Fitting a nanobody to a bacterial acylphosphatase

The site on this acylphosphatase from Chitinophagaceae poses a problem of mixed chemistry. An exposed phenylalanine sits in a loop of polar backbone groups, with an arginine and an isoleucine on the helix next door. A binder has to cover the greasy parts while replacing the hydrogen bonds that the polar parts make with water.

The target sequence is: MTTTHLLISGKVQGVFYRISAKKMADQLGVKGWIRNTPDGNVEALLQGDQDIINRFIAWCKKGPDGAQVSSVQVATKDNTALLTAASFEIVS

The starting binder, a 123-residue nanobody, is: QVQLVESGGGLVQAGGSLRLSCAASESTLSDYTVGWFRQAPGPEREFVATIDFSGGSTYYRNSVKGRFTISRDNAKNTVYLQMNNMKPEDTAVYYCAADGEYSPSSRSDNEYWGQGTQVTVSS

Predicted structure:
Amino acid sequence: MTTTHLLISGKVQGVFYRISAKKMADQLGVKGWIRNTPDGNVEALLQGDQDIINRFIAWCKKGPDGAQVSSVQVATKDNTALLTAASFEIVS
Amino acid sequence: QVQLVESGGGLVQAGGSLRLSCAASESTLSDYTVGWFRQAPGPEREFVATIDFSGGSTYYRNSVKGRFTISRDNAKNTVYLQMNNMKPEDTAVYYCAADGEYSPSSRSDNEYWGQGTQVTVSS
Repeated sequence: MTTTHLLISGKVQGVFYRISAKKMADQLGVKGWIRNTPDGNVEALLQGDQDIINRFIAWCKKGPDGAQVSSVQVATKDNTALLTAASFEIVS
Repeated sequence: QVQLVESGGGLVQAGGSLRLSCAASESTLSDYTVGWFRQAPGPEREFVATIDFSGGSTYYRNSVKGRFTISRDNAKNTVYLQMNNMKPEDTAVYYCAADGEYSPSSRSDNEYWGQGTQVTVSS
């Protein structure tokens, strides 16, 4: 089983990015987590159908009004233990 | 911890006006982007407006542009939502929220919500 990791860069903290992402993830059925990073970025780990994950990533490149997303770096990994959780959550 | 308290909700006739206030008691709102969200009878809270500290920028849901104005008064540590020309579809519980950048000295998620204030627009 695989997971998708995102590093989202730009003006993405303090713009309601994480709550907007959670709303989108819940609507699409994406599981995993999202957090602010100490270096000013947003990091997420995703599990779900690849089509749904691709739609979520497309939204992430835009973000909410007020965000200025400069990049979304995507990586796929084979560790899925954390993504057996039932929901998408904002974490620290 | 940031504690947010909304006030100013109530009953208003269509076409009328209300002003909501969001005050913080334990921290300075000027360090945060502050937003208003609302929940009508239905499944989800929806974005209404935000005011960005660092850029002085405001953003609005399309259906409220030209009718609602978000503003801040840092001396009073308060953010306002002026709602004019109100319509029945504006009826909802209105929530104030604050979102900050990462800080090792604050709450780990650095996102805060008020308890909500009811706004009802009668026709």

All structures and outcomes here are computed, with binding judged from predicted interfaces rather than measured. Numbering is sequential along each chain and follows no antibody scheme.

At the start, the binder's Thr33, Phe37, Thr50, Ala97 and Asp99 surround the target's Phe16. Its third binding loop, CDR3, also reaches the target's Gln13, Arg18 and Asn36 to Pro38. Each variant is built on and compared with the baseline, the best design up to that point.

What happens with T50P in CDR2 and Y102F in CDR3?

Result: The pair is predicted to weaken binding greatly. Phe102 keeps the tyrosine's contacts, including a backbone hydrogen bond to the target's Gln13. Pro50, however, only grazes the target's Phe16, and the binder's Asp99 loses its hydrogen bond to the backbone of target Val15. Proline may distort the pocket around Phe16, though the two changes are not tested apart.

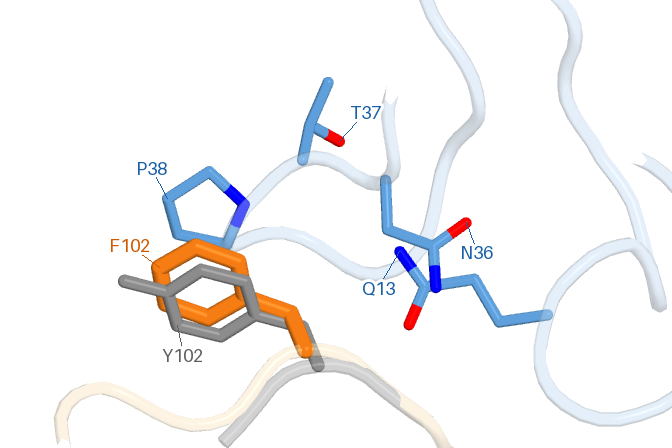
Y102F beside target Gln13, Asn36, Thr37 and Pro38, with the old side chain gray, the new one orange and target residues blue. The close-ups each come from a single predicted structure, whose polar contacts are dashed; the description keeps to bonds found in a majority of the models.

How does the design fare with S54T in CDR2 and E111M in CDR3?

Result: Predicted binding is much weaker, and the model cannot place the binder reliably. Ser54 had no lasting contact, while Glu111 formed a salt bridge with the target's Arg18. Neutral methionine cannot make that bridge, but without a trustworthy structure the cause stays open.

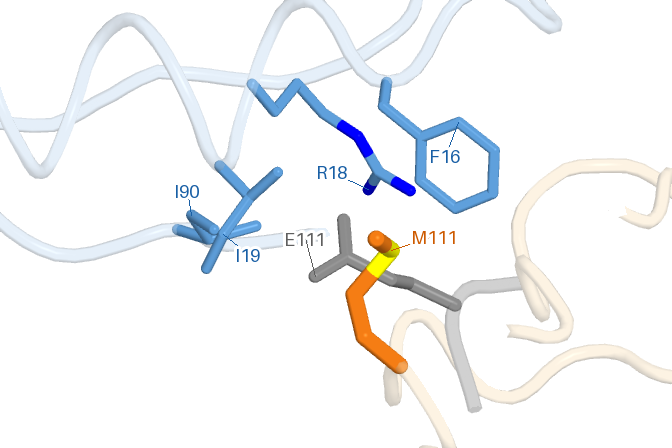
E111M with target Phe16, Arg18, Ile19 and Ile90.

What about G35R in CDR1 with G100L in CDR3?

Result: This variant is predicted to weaken binding sharply, and its placement is uncertain. In the baseline, Gly35 lies just within reach of the target's Phe16, and Gly100 skims target Gly14, Arg18 and Asn36. Large side chains may not fit where glycines sit so close to the surface.

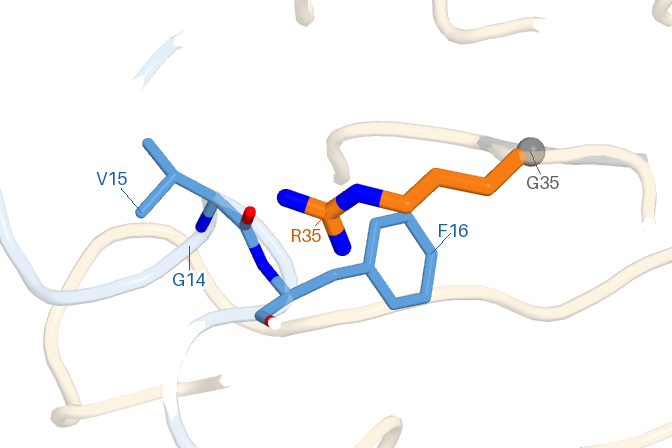
G35R near target Gly14, Val15 and Phe16, with the variant laid onto the earlier design's pose.

What do S54Q and G100K do together?

Result: They are predicted to weaken binding by a wide margin. Position 54 still has no stable contact. The backbone of Lys100 hydrogen-bonds to the target's Asn36, and other contacts appear, including binder Phe47 against target Asp65. These gains do not explain the loss, although placing a positive charge near the target's Arg18 could be costly.

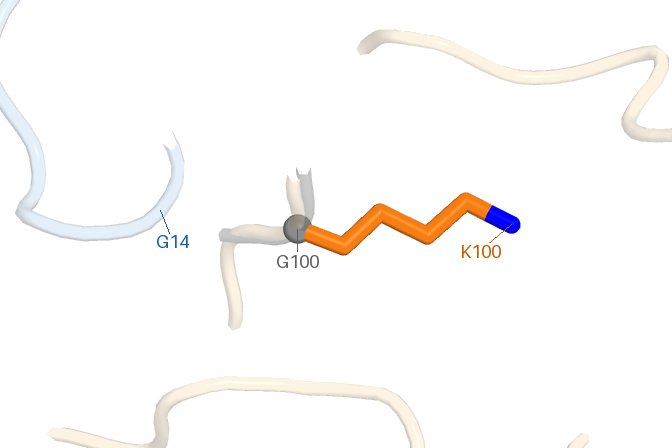
G100K with target Gly14.

Next, what follows from D109Y and N110E in CDR3?

Result: Modelled binding falls steeply, with no dependable arrangement of the complex. Both original residues hydrogen-bonded to the target's Arg18, Asp109 through its backbone. The longer replacements may unsettle this stretch of loop, even though glutamate's charge would seem to suit arginine.

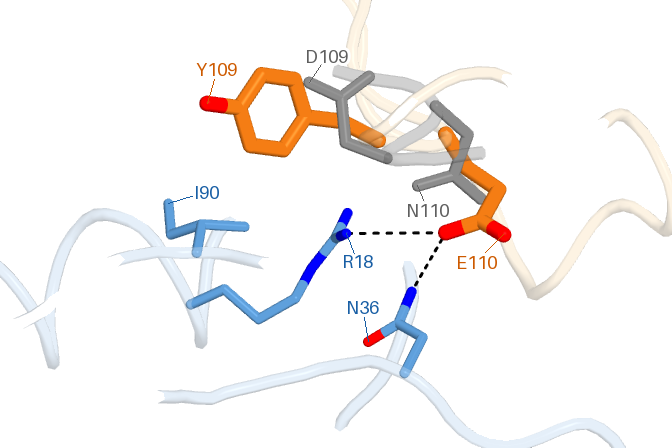
D109Y and N110E with target Arg18, Asn36 and Ile90.

How do D99K and E101L, also in CDR3, compare?

Result: They are predicted to weaken binding severely, and the model finds no convincing complex. Glu101 simply rested against the target's Gln13. Asp99 did far more, accepting hydrogen bonds from the backbone of target Val15 and Phe16 and forming a salt bridge with Arg18. Lysine can do neither job, which makes it the likelier cause.

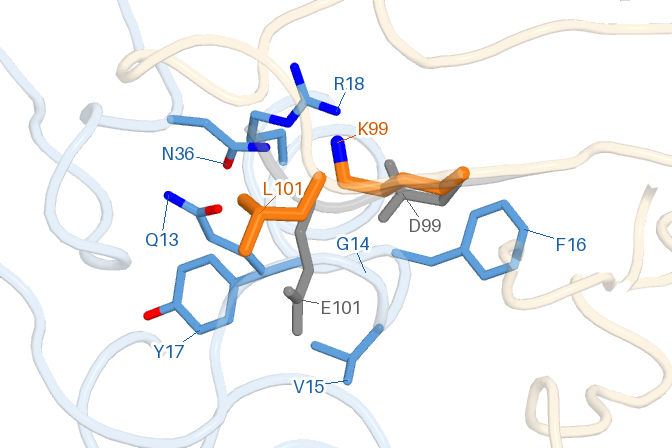
D99K and E101L near target Gln13 to Arg18 and Asn36, with the variant laid onto the earlier design's pose.

What is the effect of T33G in CDR1 with E101K in CDR3?

Result: The pair is predicted to strengthen binding, and both changes enter the baseline. Gly33 gives up threonine's hydrogen bond to the backbone of target Gly14 and most of its contact with Phe16. The binder's Asp99 now bonds to that Gly14 backbone, and its Gly100 to target Asn36, while the bridge from Glu111 to target Arg18 disappears. Lys101 lies against Gln13 as glutamate did. Removing the threonine plausibly lets CDR3 settle more closely, though the charge reversal may also contribute.

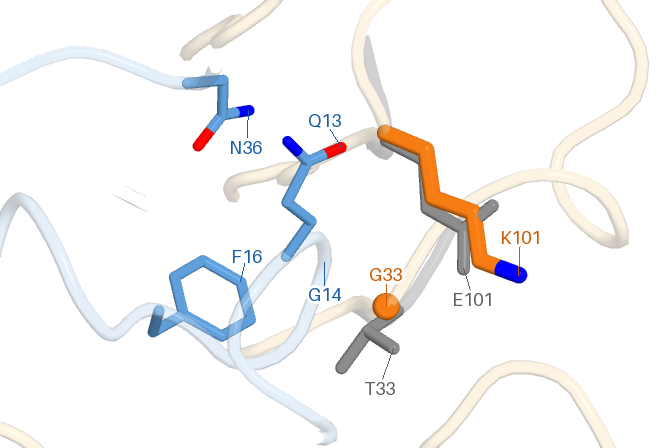
T33G and E101K with target Gln13, Gly14, Phe16 and Asn36.

What comes of Y102W and S108F in CDR3?

Result: Predicted binding is essentially unchanged, so the baseline stays. Trp102 preserves the backbone bond to the target's Gln13 and covers Asn36 to Pro38 as tyrosine did. Phe108 loses serine's hydrogen bond to target Ser92 and finds no new partner. Either that bond matters little or the larger ring at 102 offsets it.

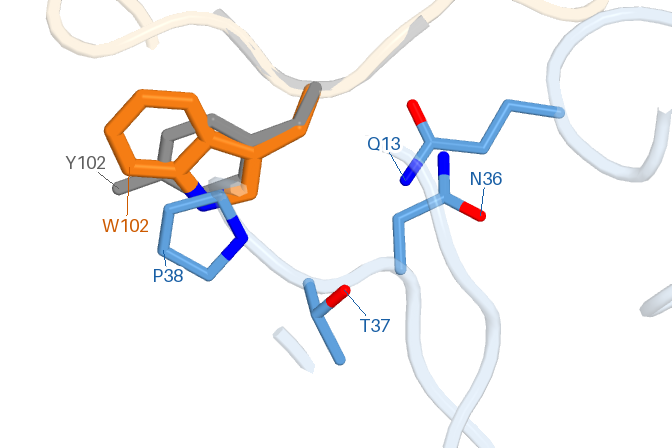
Y102W with target Gln13, Asn36, Thr37 and Pro38.

What if G33T is combined with S108R?

Result: This combination is predicted to weaken binding. Thr33 regains its contacts with the target's Gly14 and Phe16, and the binder's Asp99 loses its bond to Gly14. Arg108 exchanges the hydrogen bond to target Ser92 for a faint touch on Ile90. The pattern suggests that Thr33 and Asp99 compete at Gly14, although the arginine could share in the loss.

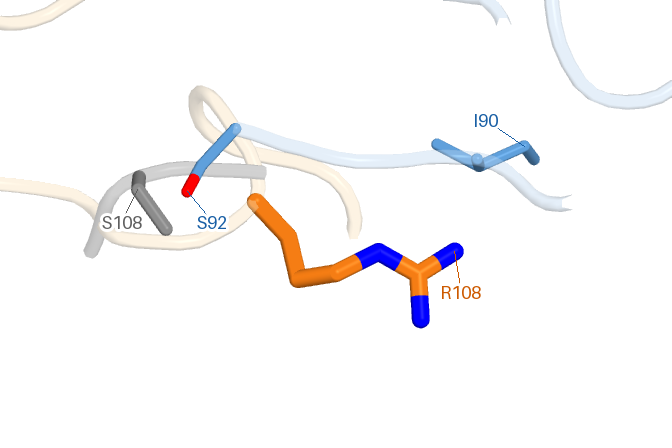
S108R with target Ile90 and Ser92.

Where do Y59K in CDR2 and Y102R in CDR3 lead?

Result: Binding is predicted to weaken. Lys59 still lies against the target's Asp65 and Gly66. Arg102 keeps the old contacts and adds a hydrogen bond to the backbone of target Asn36, while binder Asp109 gains polar links to Arg18 and Asn36. The contacts alone do not account for the decline. Flexible, charged chains may cover these surfaces less well than aromatic rings.

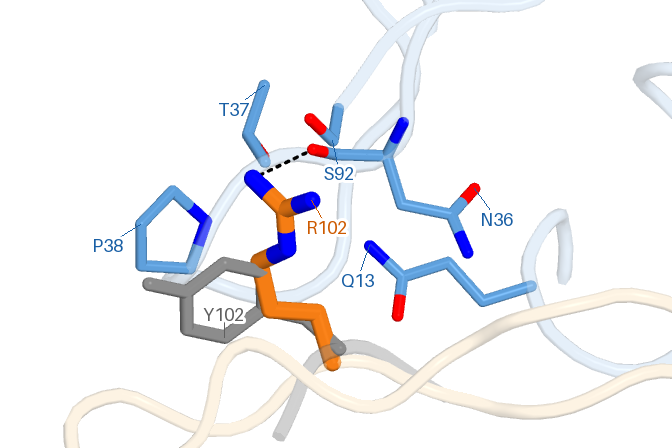
Y102R with target Gln13, Asn36, Thr37, Pro38 and Ser92.

How does the binder respond to G33F and N110T?

Result: A large drop in binding is predicted, and the binder's position becomes unreliable. Gly33 only brushed the target's Gly14 and Phe16, and Asn110 by now only brushed Arg18. A phenyl ring at 33 probably crowds the target loop, consistent with the earlier glycine and threonine variants, but the effect of Thr110 cannot be separated.

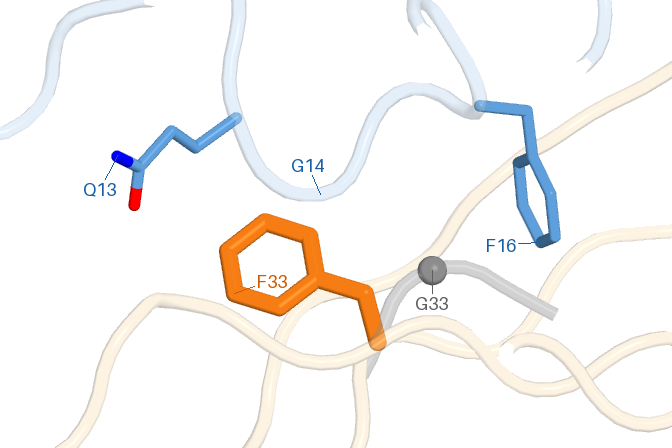
G33F with target Gln13, Gly14 and Phe16.

What do S105Y and E111V bring to CDR3?

Result: Together they are predicted to strengthen binding, and both are carried forward. Neither serine nor tyrosine at 105 has a lasting target contact. Glu111, already without its salt bridge, sat loosely near the target's Arg18, Ile19 and Ile90, whereas Val111 nestles against Ile19. A compact nonpolar group probably suits that neighbor better than an unpaired charge. Methionine here was part of a much weaker prediction, though on a baseline that still had the bridge.

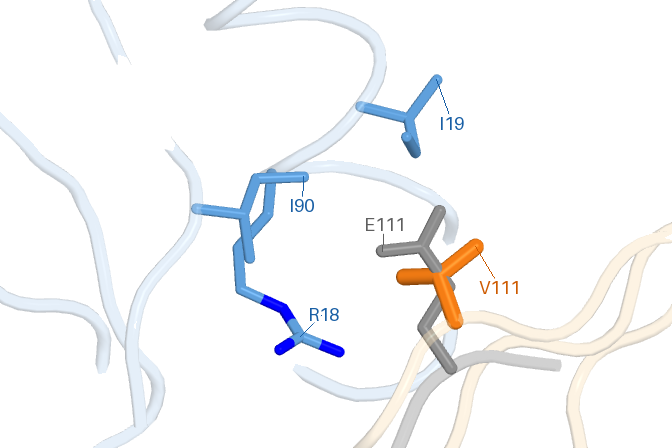
E111V with target Arg18, Ile19 and Ile90.

What happens under G55S in CDR2 and N110D in CDR3?

Result: Predicted binding holds about level, and neither change is kept. Position 55 makes no regular contact, and Asp110 remains at the fringe of the target's Arg18 without forming a salt bridge. The binder's Gly100 gains a backbone bond to Arg18 while its Val111 slips off Ile19, effects that may cancel.

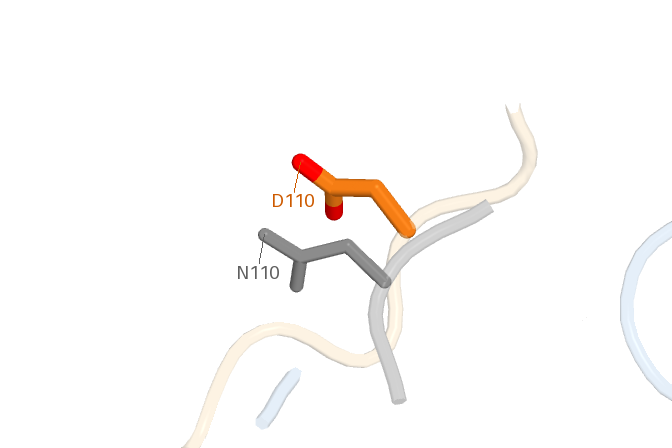
N110D, with no target residue close enough to be drawn.

How do K101R and D109P play out in CDR3?

Result: These changes are predicted to strengthen binding, and they join the baseline. Arg101 rests on the target's Gln13 as lysine did. Pro109 retains the backbone bond to target Arg18 and adds contact with Ile90 and Val91, and binder Gly100 now bonds to Arg18 too. Proline's ring may supply nonpolar surface while steadying the loop, though the credit belongs to the pair.

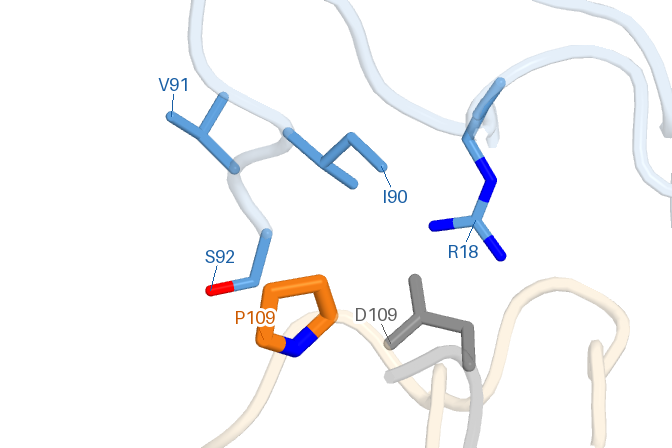
D109P near target Arg18, Ile90, Val91 and Ser92, with the old binder laid onto the new pose.

What is the outcome of G100T with P109W?

Result: The variant is predicted to weaken binding. Thr100 keeps the backbone bond to the target's Asn36 but trades the one to Arg18 for one to Gly14. Trp109 holds proline's contacts and extends to target Ser92. In the framework, binder Glu44 switches from target Gln27 to a salt bridge with Lys23. With so little contact lost, the cost may lie in the loop's shape, which glycine and proline could each help to set.

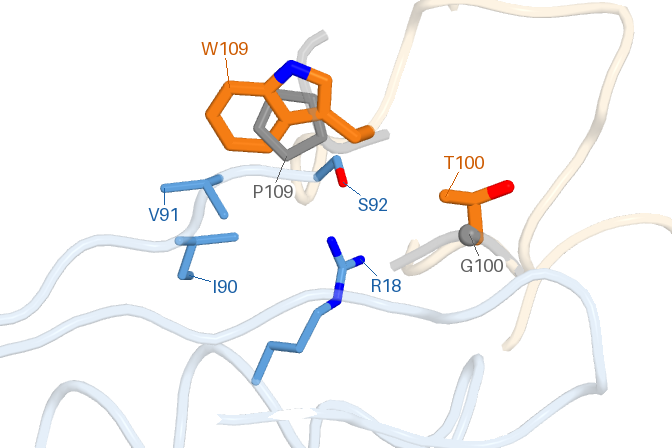
G100T and P109W with target Arg18, Ile90, Val91 and Ser92.

And what of T28I in CDR1 with Y102P in CDR3?

Result: Weaker binding is predicted. Position 28 has no lasting contact before or after. Pro102 still meets the target's Asn36 to Pro38 but loses the backbone bond to Gln13, as expected of a residue with no amide hydrogen. Binder Pro109 also leaves target Ile90 and Val91. New contacts, such as binder Ser57 with target Lys11, apparently do not compensate.

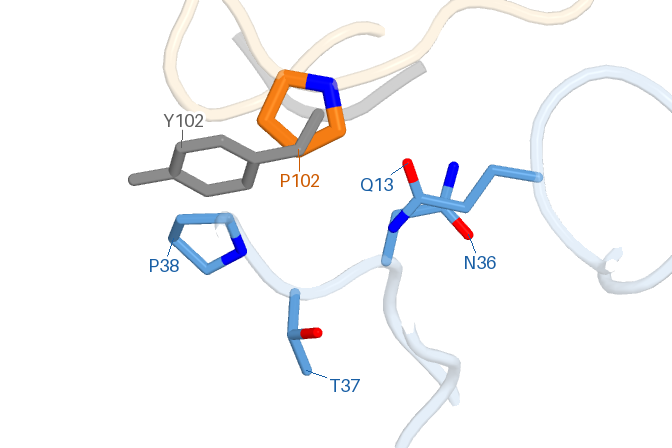
Y102P with target Gln13, Asn36, Thr37 and Pro38.

The best design overall carries T33G, E101R, S105Y, D109P and E111V. It has a confidently modelled interface and is predicted to bind far more strongly than the start.

Its sequence is: QVQLVESGGGLVQAGGSLRLSCAASESTLSDYGVGWFRQAPGPEREFVATIDFSGGSTYYRNSVKGRFTISRDNAKNTVYLQMNNMKPEDTAVYYCAADGRYSPYSRSPNVYWGQGTQVTVSS

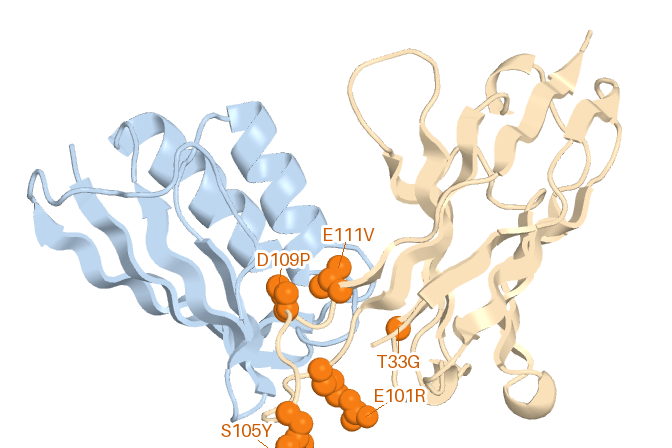
The whole final complex, with the target pale blue, the binder pale orange and the side chains that differ from the start as orange spheres.

The predictions favor a binder built around Asp99, whose carboxylate meets the backbone of target Gly14 to Phe16 and pairs with Arg18. They favor glycine at binder positions 33, 35 and 100, apparently to leave room, with Phe37, Thr50 and Ala97 enclosing the target's Phe16. Nonpolar side chains suit the flank, with binder Val111 and Trp113 on target Ile19, and Pro109 on Ile90 and Val91. The best design also sets Arg101 against target Gln13 and Tyr59 against Asp65 and Gly66. Position 102 appears to prefer tyrosine or tryptophan over target Asn36 to Pro38, with its backbone free to bond to Gln13.

Because the changes came in pairs, these preferences remain inferences. The predictions argue against a positive charge at 99, bulk at the three glycines, proline at 50 or 102, and treating extra contacts as evidence of a better fit.